Researcher: The target is a DUF306 domain-containing protein from Cellvibrio. Its site spans several strands and neighbouring loops, including the end of the chain. We start from a 66-residue minibinder.

Target sequence: MNTRFLLYITIGLMSLTGCAHKNTSTAELVNTYWKLVEIKGTAVAVSDNQREPHMVLNAEQRVAGSDGCNRLMGGYQLSGDSLQFTQMASTRMACLQGASQADLIGVTLPQTARYAIQGEQLELRDASGAIIARFKAVALP

Starting binder: SLEEKKKEMLERIKNSPEKRKFYRKFISGPQKKSDYTDEEFKEALDKYSEEDLDRLQDIFEFFARQ

A model of the two together, with the target as the first chain:
Amino acid sequence: MNTRFLLYITIGLMSLTGCAHKNTSTAELVNTYWKLVEIKGTAVAVSDNQREPHMVLNAEQRVAGSDGCNRLMGGYQLSGDSLQFTQMASTRMACLQGASQADLIGVTLPQTARYAIQGEQLELRDASGAIIARFKAVALP
Amino acid sequence: SLEEKKKEMLERIKNSPEKRKFYRKFISGPQKKSDYTDEEFKEALDKYSEEDLDRLQDIFEFFARQ
């Protein structure tokens, strides 16, 4: 009797531990691959053979990425939830597809004033508090 | 092709502990390491889709040569 009772208690503890395990973590702003999913309220479209728009911020206050047509590069300043991109520039290659979206990304990101992260989701807001971009963190396997 | 991209990535990091250390900042997994062997990195790349390799290549091109 006691051995069967102890096995039930052990199984119950294992189940409770498994249920209590936290499966989500908040992504860090820096050293994360941020895939752009929404710009100025519009879902990002990616055509075949087009690079997905994205950005990465490194620990040396540099940002680089793609608007889907051209490379983006620049700096950033970070203080608490305040985020400002500085000296943003892009390459100037002919844009076969997605030119309007790429242009919108290029004029929108410099408007950033604040950021917020919930789980794997990043929101950028301008100085008025309006959401101007949404990103999703992508982890490599 | 996928296999060609994998070979190119392996050649870029071959004999470069600094590049491997840099890329591990973006790799998720059950156990993070401060250093990967070439064989361990090759085994990890076998799990990558072509899109994952494109992402890793962009990270490399952006920041591996500061």

Modeller: Every structure and effect on binding here is a prediction and may be mistaken. Each design is compared with the incumbent, the best so far.

Researcher: Binder loop residue Tyr48 rests against target Pro141 and hydrogen-bonds to its backbone. What does Tyr48Gln do?

Modeller: Predicted affinity decreases. Glutamine keeps the hydrogen bond but loses the packing, and binder Arg55 loses contact with target Leu140. The ring probably matters more than the bond.

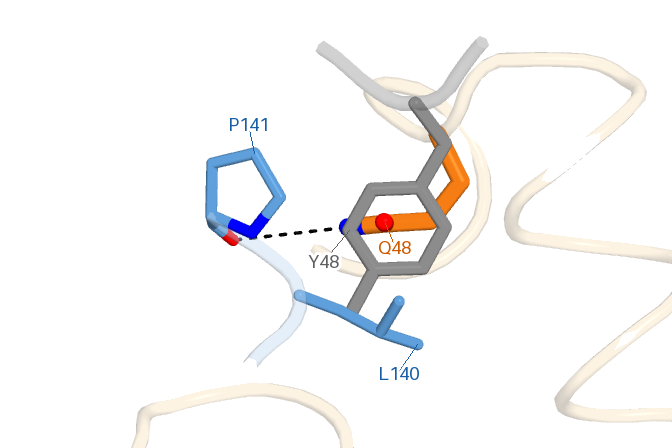
Tyr48Gln near target Leu140 and Pro141, with the old side chain gray, the new one orange and target residues blue. Throughout, dashed lines are the polar contacts of just the one model drawn; only those that persist from model to model count as bonds in the text.

Researcher: Asp52, in the binder's fourth helix, lies against target Leu140. What about Asp52Glu?

Modeller: It is predicted to bind worse, with no reliable placement on the target. The charge is unchanged, so the extra length may be the difficulty.

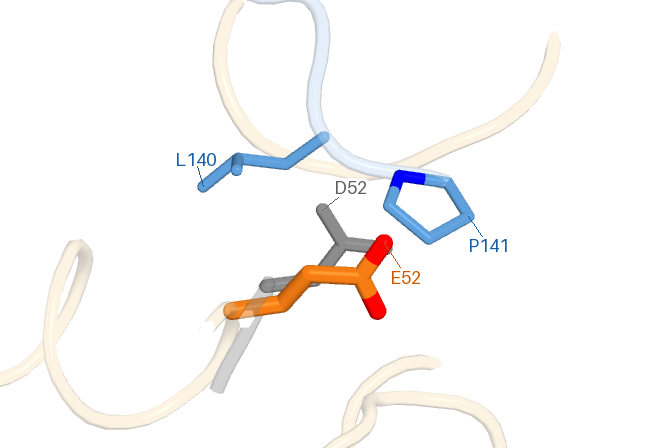
Asp52Glu near target Leu140 and Pro141.

Researcher: And Ile27Val/Phe62Tyr? Ile27, in a loop, grazes target Leu140 and Pro141, while Phe62, in the fourth helix, covers target Ala64, Gly65 and Arg71.

Modeller: Computed binding goes up sharply, making this the incumbent. Val27 still only grazes the target. Tyr62 keeps the ring's contacts, packs against target His54, and hydrogen-bonds to His54 and the Gly65 backbone. Those bonds look attractive, but this pair alone cannot show which change deserves credit.

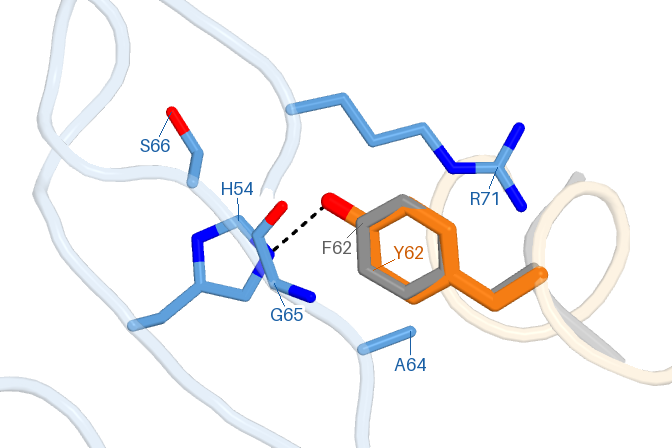
Phe62Tyr near target His54, Ala64, Gly65 and Arg71.

Researcher: On that same helix, Ile59 sits against target Tyr33. How does Ile59Glu fare?

Modeller: It is predicted to be very harmful. The binder shifts, Glu59 meets target Val56 instead, and binder Tyr48 loses its hydrogen bond. A carboxylate is probably costly to bury where a hydrocarbon side chain covered an aromatic ring.

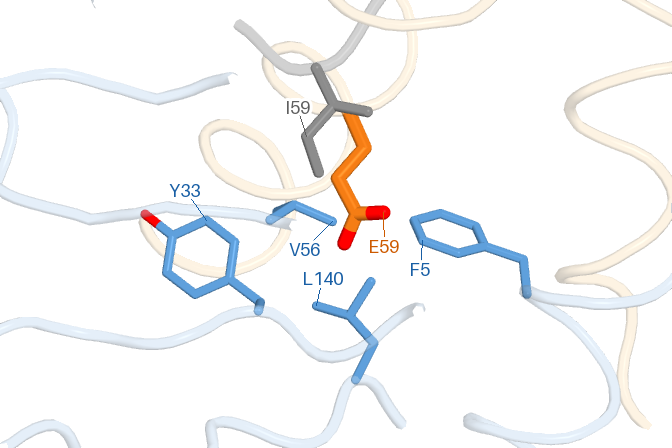
Ile59Glu near target Tyr33, Val56 and Leu140.

Researcher: In the incumbent, Asp52 touches target Leu140 and Pro141. What happens with Asp52Ile?

Modeller: Predicted affinity decreases. Isoleucine hardly reaches either residue, and binder Tyr48 comes away from Leu140, though new contacts form elsewhere. Its branched shape may fit poorly, despite the nonpolar neighbours.

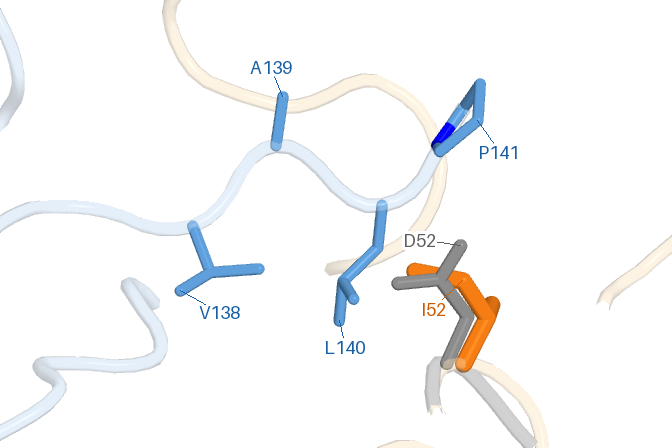
Asp52Ile near target Val138, Ala139, Leu140 and Pro141.

Researcher: What of Ser28Gln/Asp58Lys? Loop residue Ser28 brushes target Ala139 and Leu140, and Asp58, in the fourth helix, forms a salt bridge with target Arg51.

Modeller: The pair is predicted to bind much worse, and its position on the target is uncertain. Lysine could repel Arg51, but the glutamine may also contribute.

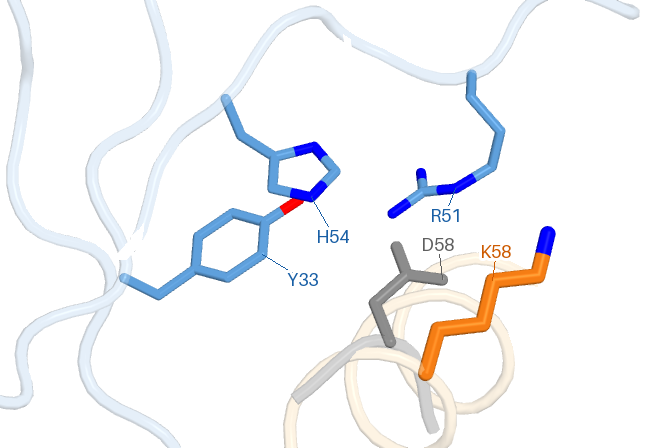
Asp58Lys, laid onto the incumbent's pose, near target Tyr33, Arg51 and His54.

Researcher: Helical Arg55 lies across target Tyr33, Val138 and Leu140, forming a salt bridge with target Glu52 near the like-charged Lys35. And Arg55His?

Modeller: Computed binding goes down steeply, and no dependable binding arrangement emerges. Histidine is shorter and mostly neutral, so it probably cannot supply both the packing and the salt bridge.

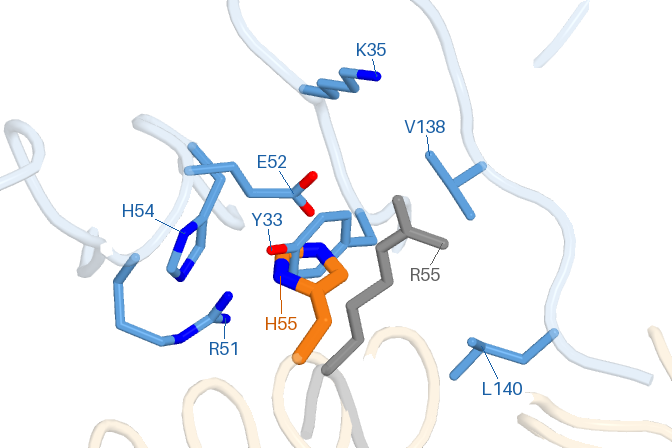
Arg55His, laid onto the incumbent's pose, near target Tyr33, Lys35, Glu52, Val138 and Leu140.

Researcher: Tyr62 hydrogen-bonds to target His54 and Gly65. What does reverting it with Tyr62Phe do?

Modeller: It is predicted to be harmless, and the incumbent stays. Phenylalanine keeps the packing without those bonds, while binder Asp58 bonds to His54 instead. The hydroxyl therefore seems dispensable, which points to Ile27Val as the source of the earlier gain, although its contacts don't explain why.

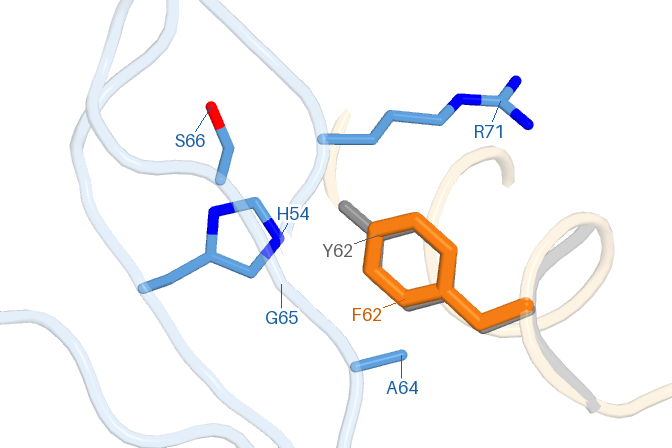
Tyr62Phe near target His54, Ala64, Gly65 and Arg71.

Researcher: Val27 only skims target Leu140 and Pro141. How about Val27Ala?

Modeller: Predicted affinity is essentially unchanged. Alanine skims target Ala139 and Leu140, so valine's extra bulk appears unnecessary. Binder Tyr48 also loses its hydrogen bond, at no evident cost.

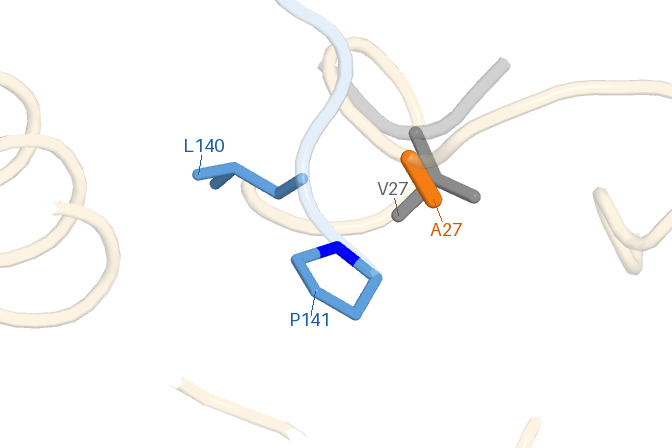
Val27Ala near target Leu140 and Pro141.

Researcher: And Val27Asn/Glu51Val? Val27 has those same light contacts, and Glu51, in the fourth helix, sits near the like-charged target Glu52.

Modeller: Computed binding stays about level, so neither is kept. Asn27 remains peripheral and Val51 scarcely meets Glu52. Removing the apparent repulsion brings no visible benefit, though the two changes could offset each other.

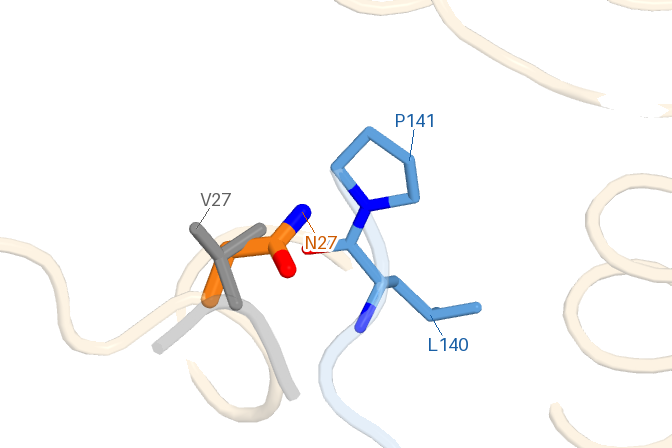
Val27Asn near target Leu140 and Pro141.

Researcher: Tyr62's ring contacts target His54, Ala64, Gly65 and Arg71. What about Tyr62Trp?

Modeller: It is predicted to bind about as well, leaving the incumbent in place. Tryptophan settles against target Val56 and Ala64, while binder Phe63 loses target Val56, Asn58 and Arg62. The larger ring seems to trade one set of contacts for another.

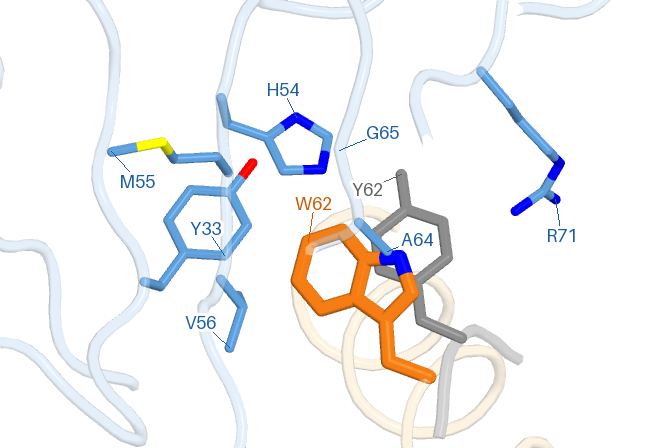
Tyr62Trp near target His54, Val56, Ala64, Gly65 and Arg71.

Researcher: Tyr48 packs against target Leu140 and Pro141 and bonds to the latter's backbone. What does Tyr48Phe do?

Modeller: Predicted affinity increases greatly, and this becomes the incumbent. Phenylalanine keeps both packing contacts without the hydrogen bond. Together with the glutamine result, this suggests that the spot suits a nonpolar ring, and that the hydroxyl's bond may not repay the cost of shedding water.

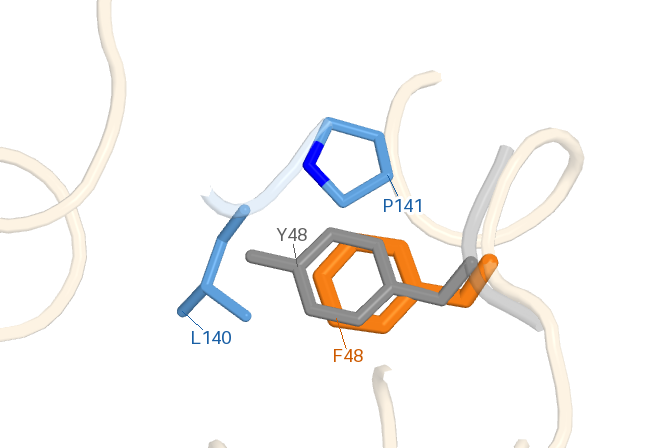
Tyr48Phe near target Leu140 and Pro141.

Researcher: Asp58 pairs with target Arg51. How does Asp58Asn compare?

Modeller: The change is computed to be neutral and is not kept. Asparagine loses the salt bridge and just brushes target His54. The bridge apparently adds little, perhaps because water competes for both charges.

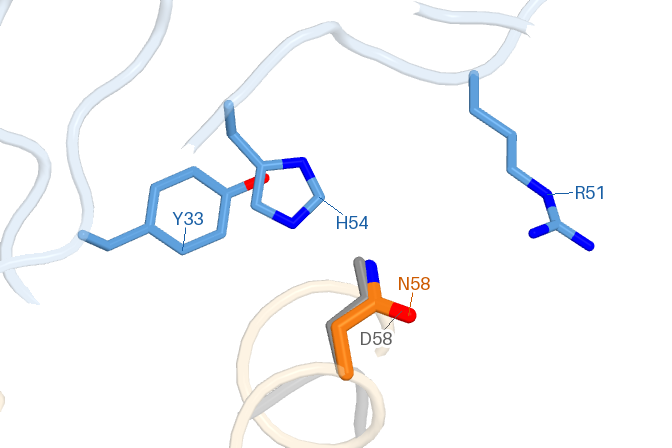
Asp58Asn near target Tyr33, Arg51 and His54.

Researcher: Asp52 now rests against target Pro141. And Asp52Gly?

Modeller: That is computed to be strongly unfavorable. Glycine makes only faint contact with target Leu140, and binder Tyr23 loses its hold on Leu140 and Pro141. Glycine may loosen the helix, but with glutamate and isoleucine also faring worse, aspartate's particular size and polarity seem to matter.

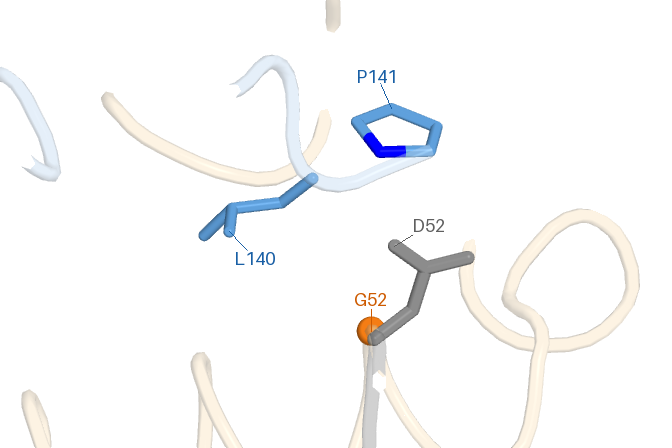
Asp52Gly near target Leu140 and Pro141.

Researcher: Loop residue Gln31 hardly reaches target Pro141. What happens with Gln31Arg?

Modeller: Computed binding goes down. Arginine packs against Pro141 and hydrogen-bonds to its backbone, so the contacts don't account for the loss.

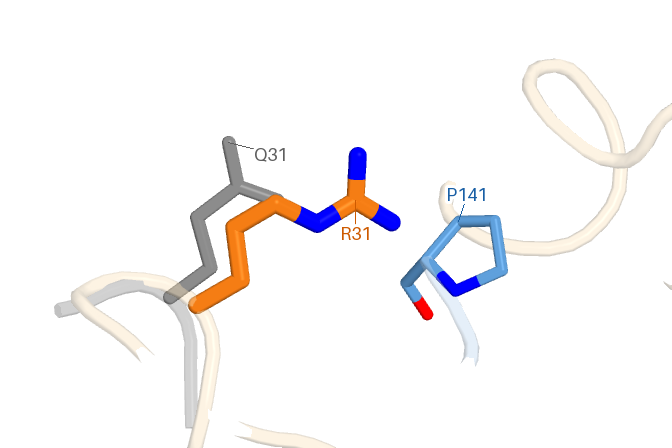
Gln31Arg near target Pro141.

Researcher: Tyr23, in the binder's second helix, touches target Leu140 and bonds to the Pro141 backbone. What about Tyr23Phe?

Modeller: It is predicted to be harmful. Phe23 has no lasting contact with the target, and binder Phe26 loses its packing and backbone bond with Leu140, although other residues gain contacts nearby. Unlike the hydroxyl at binder position 48, this one seems to anchor its ring.

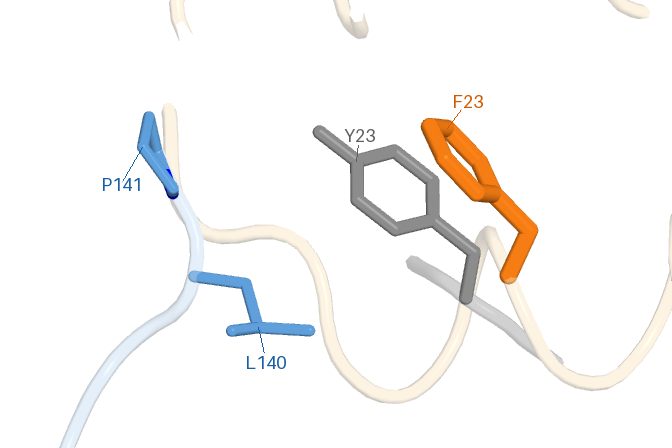
Tyr23Phe near target Leu140 and Pro141.

Researcher: Arg65, in the binder's tail, makes no persistent target contact. And Arg65Pro?

Modeller: The change is predicted to be helpful and joins the incumbent. Proline has no persistent contact either, so the interface offers no explanation. It might stiffen the tail, or help by removing a positive charge.

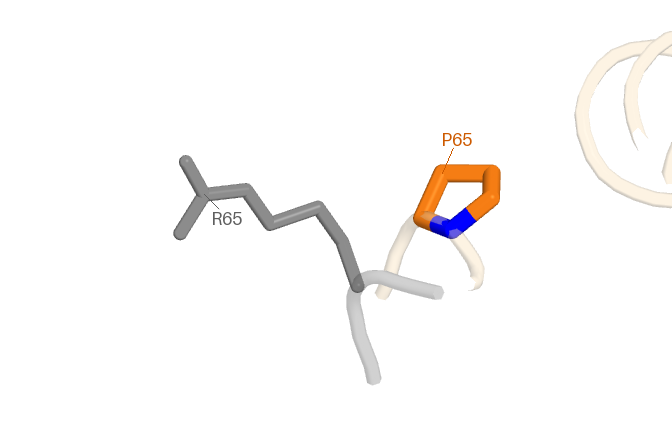
Arg65Pro, with no target residue close enough to be drawn.

Researcher: Tyr62 still covers target His54, Ala64, Gly65 and Arg71. What does Tyr62Pro do?

Modeller: Predicted affinity decreases. Proline makes only a backbone hydrogen bond with Arg71, and neighbouring binder Phe63 leaves target Val56 and Asn58 while picking up Met73. Since phenylalanine and tryptophan are both tolerated, losing the ring or disturbing the helix is the likely cause.

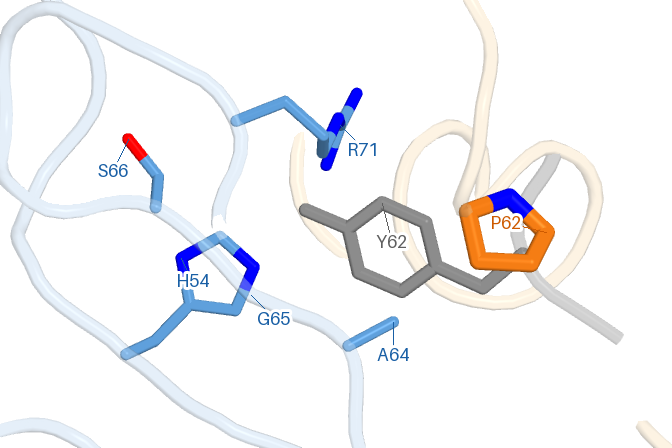
Tyr62Pro near target His54, Ala64, Gly65 and Arg71.

Researcher: With Pro65 in place, Tyr23 still touches target Leu140 and bonds to Pro141. How does Tyr23Phe fare here?

Modeller: Again it is predicted to bind worse. Phe23 loses steady contact with the target, and new hydrogen bonds from binder Ser28 to Leu140 apparently fail to compensate. This supports an anchoring role for the hydroxyl.

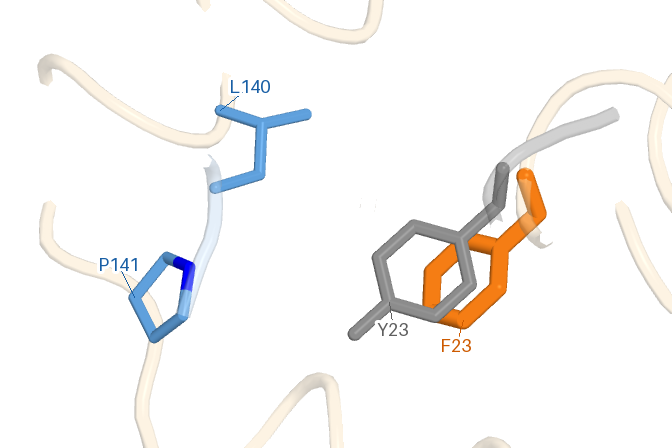
Tyr23Phe near target Leu140 and Pro141.

Researcher: Which design comes out best overall?

Modeller: The one carrying Ile27Val/Tyr48Phe/Phe62Tyr/Arg65Pro. It is predicted to bind far better than the start, with a confidently modelled interface.

Final binder: SLEEKKKEMLERIKNSPEKRKFYRKFVSGPQKKSDYTDEEFKEALDKFSEEDLDRLQDIFEYFAPQ

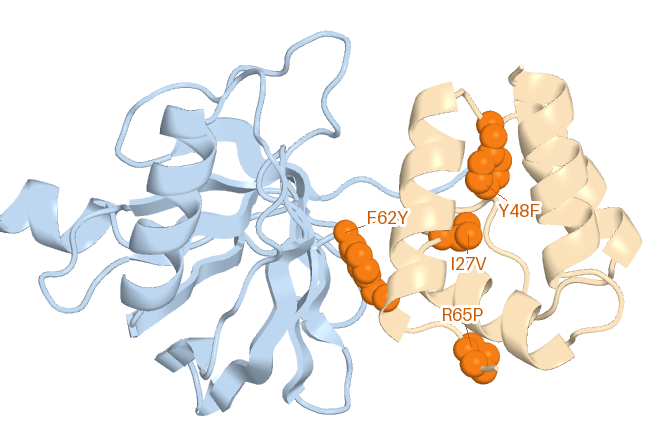
The final complex, with the target pale blue, the binder pale orange and side chains that differ from the start as orange spheres.

Researcher: So what does this target want from a binder?

Modeller: The predictions favor enclosing target Leu140 and Pro141 with binder Tyr23, Phe26, Phe48, Asp52 and Leu56. Binder position 23 needs its hydroxyl, 48 does best with a nonpolar ring, and 52 prefers aspartate. At 27, valine or alanine appears preferable to isoleucine.

Along the fourth helix, they favor long, positive Arg55 reaching target Glu52, nonpolar Ile59 against target Tyr33, and an aromatic ring at 62 over target Ala64. Binder Phe63 extends that patch, though it is never varied. The charge at binder position 58 seems optional, and proline is favored at 65.

They argue against a carboxylate at binder position 59, histidine at 55, proline at 62, arginine at 31, glutamate, isoleucine or glycine at 52, and Gln28 combined with Lys58. An added hydrogen bond does not by itself raise predicted affinity.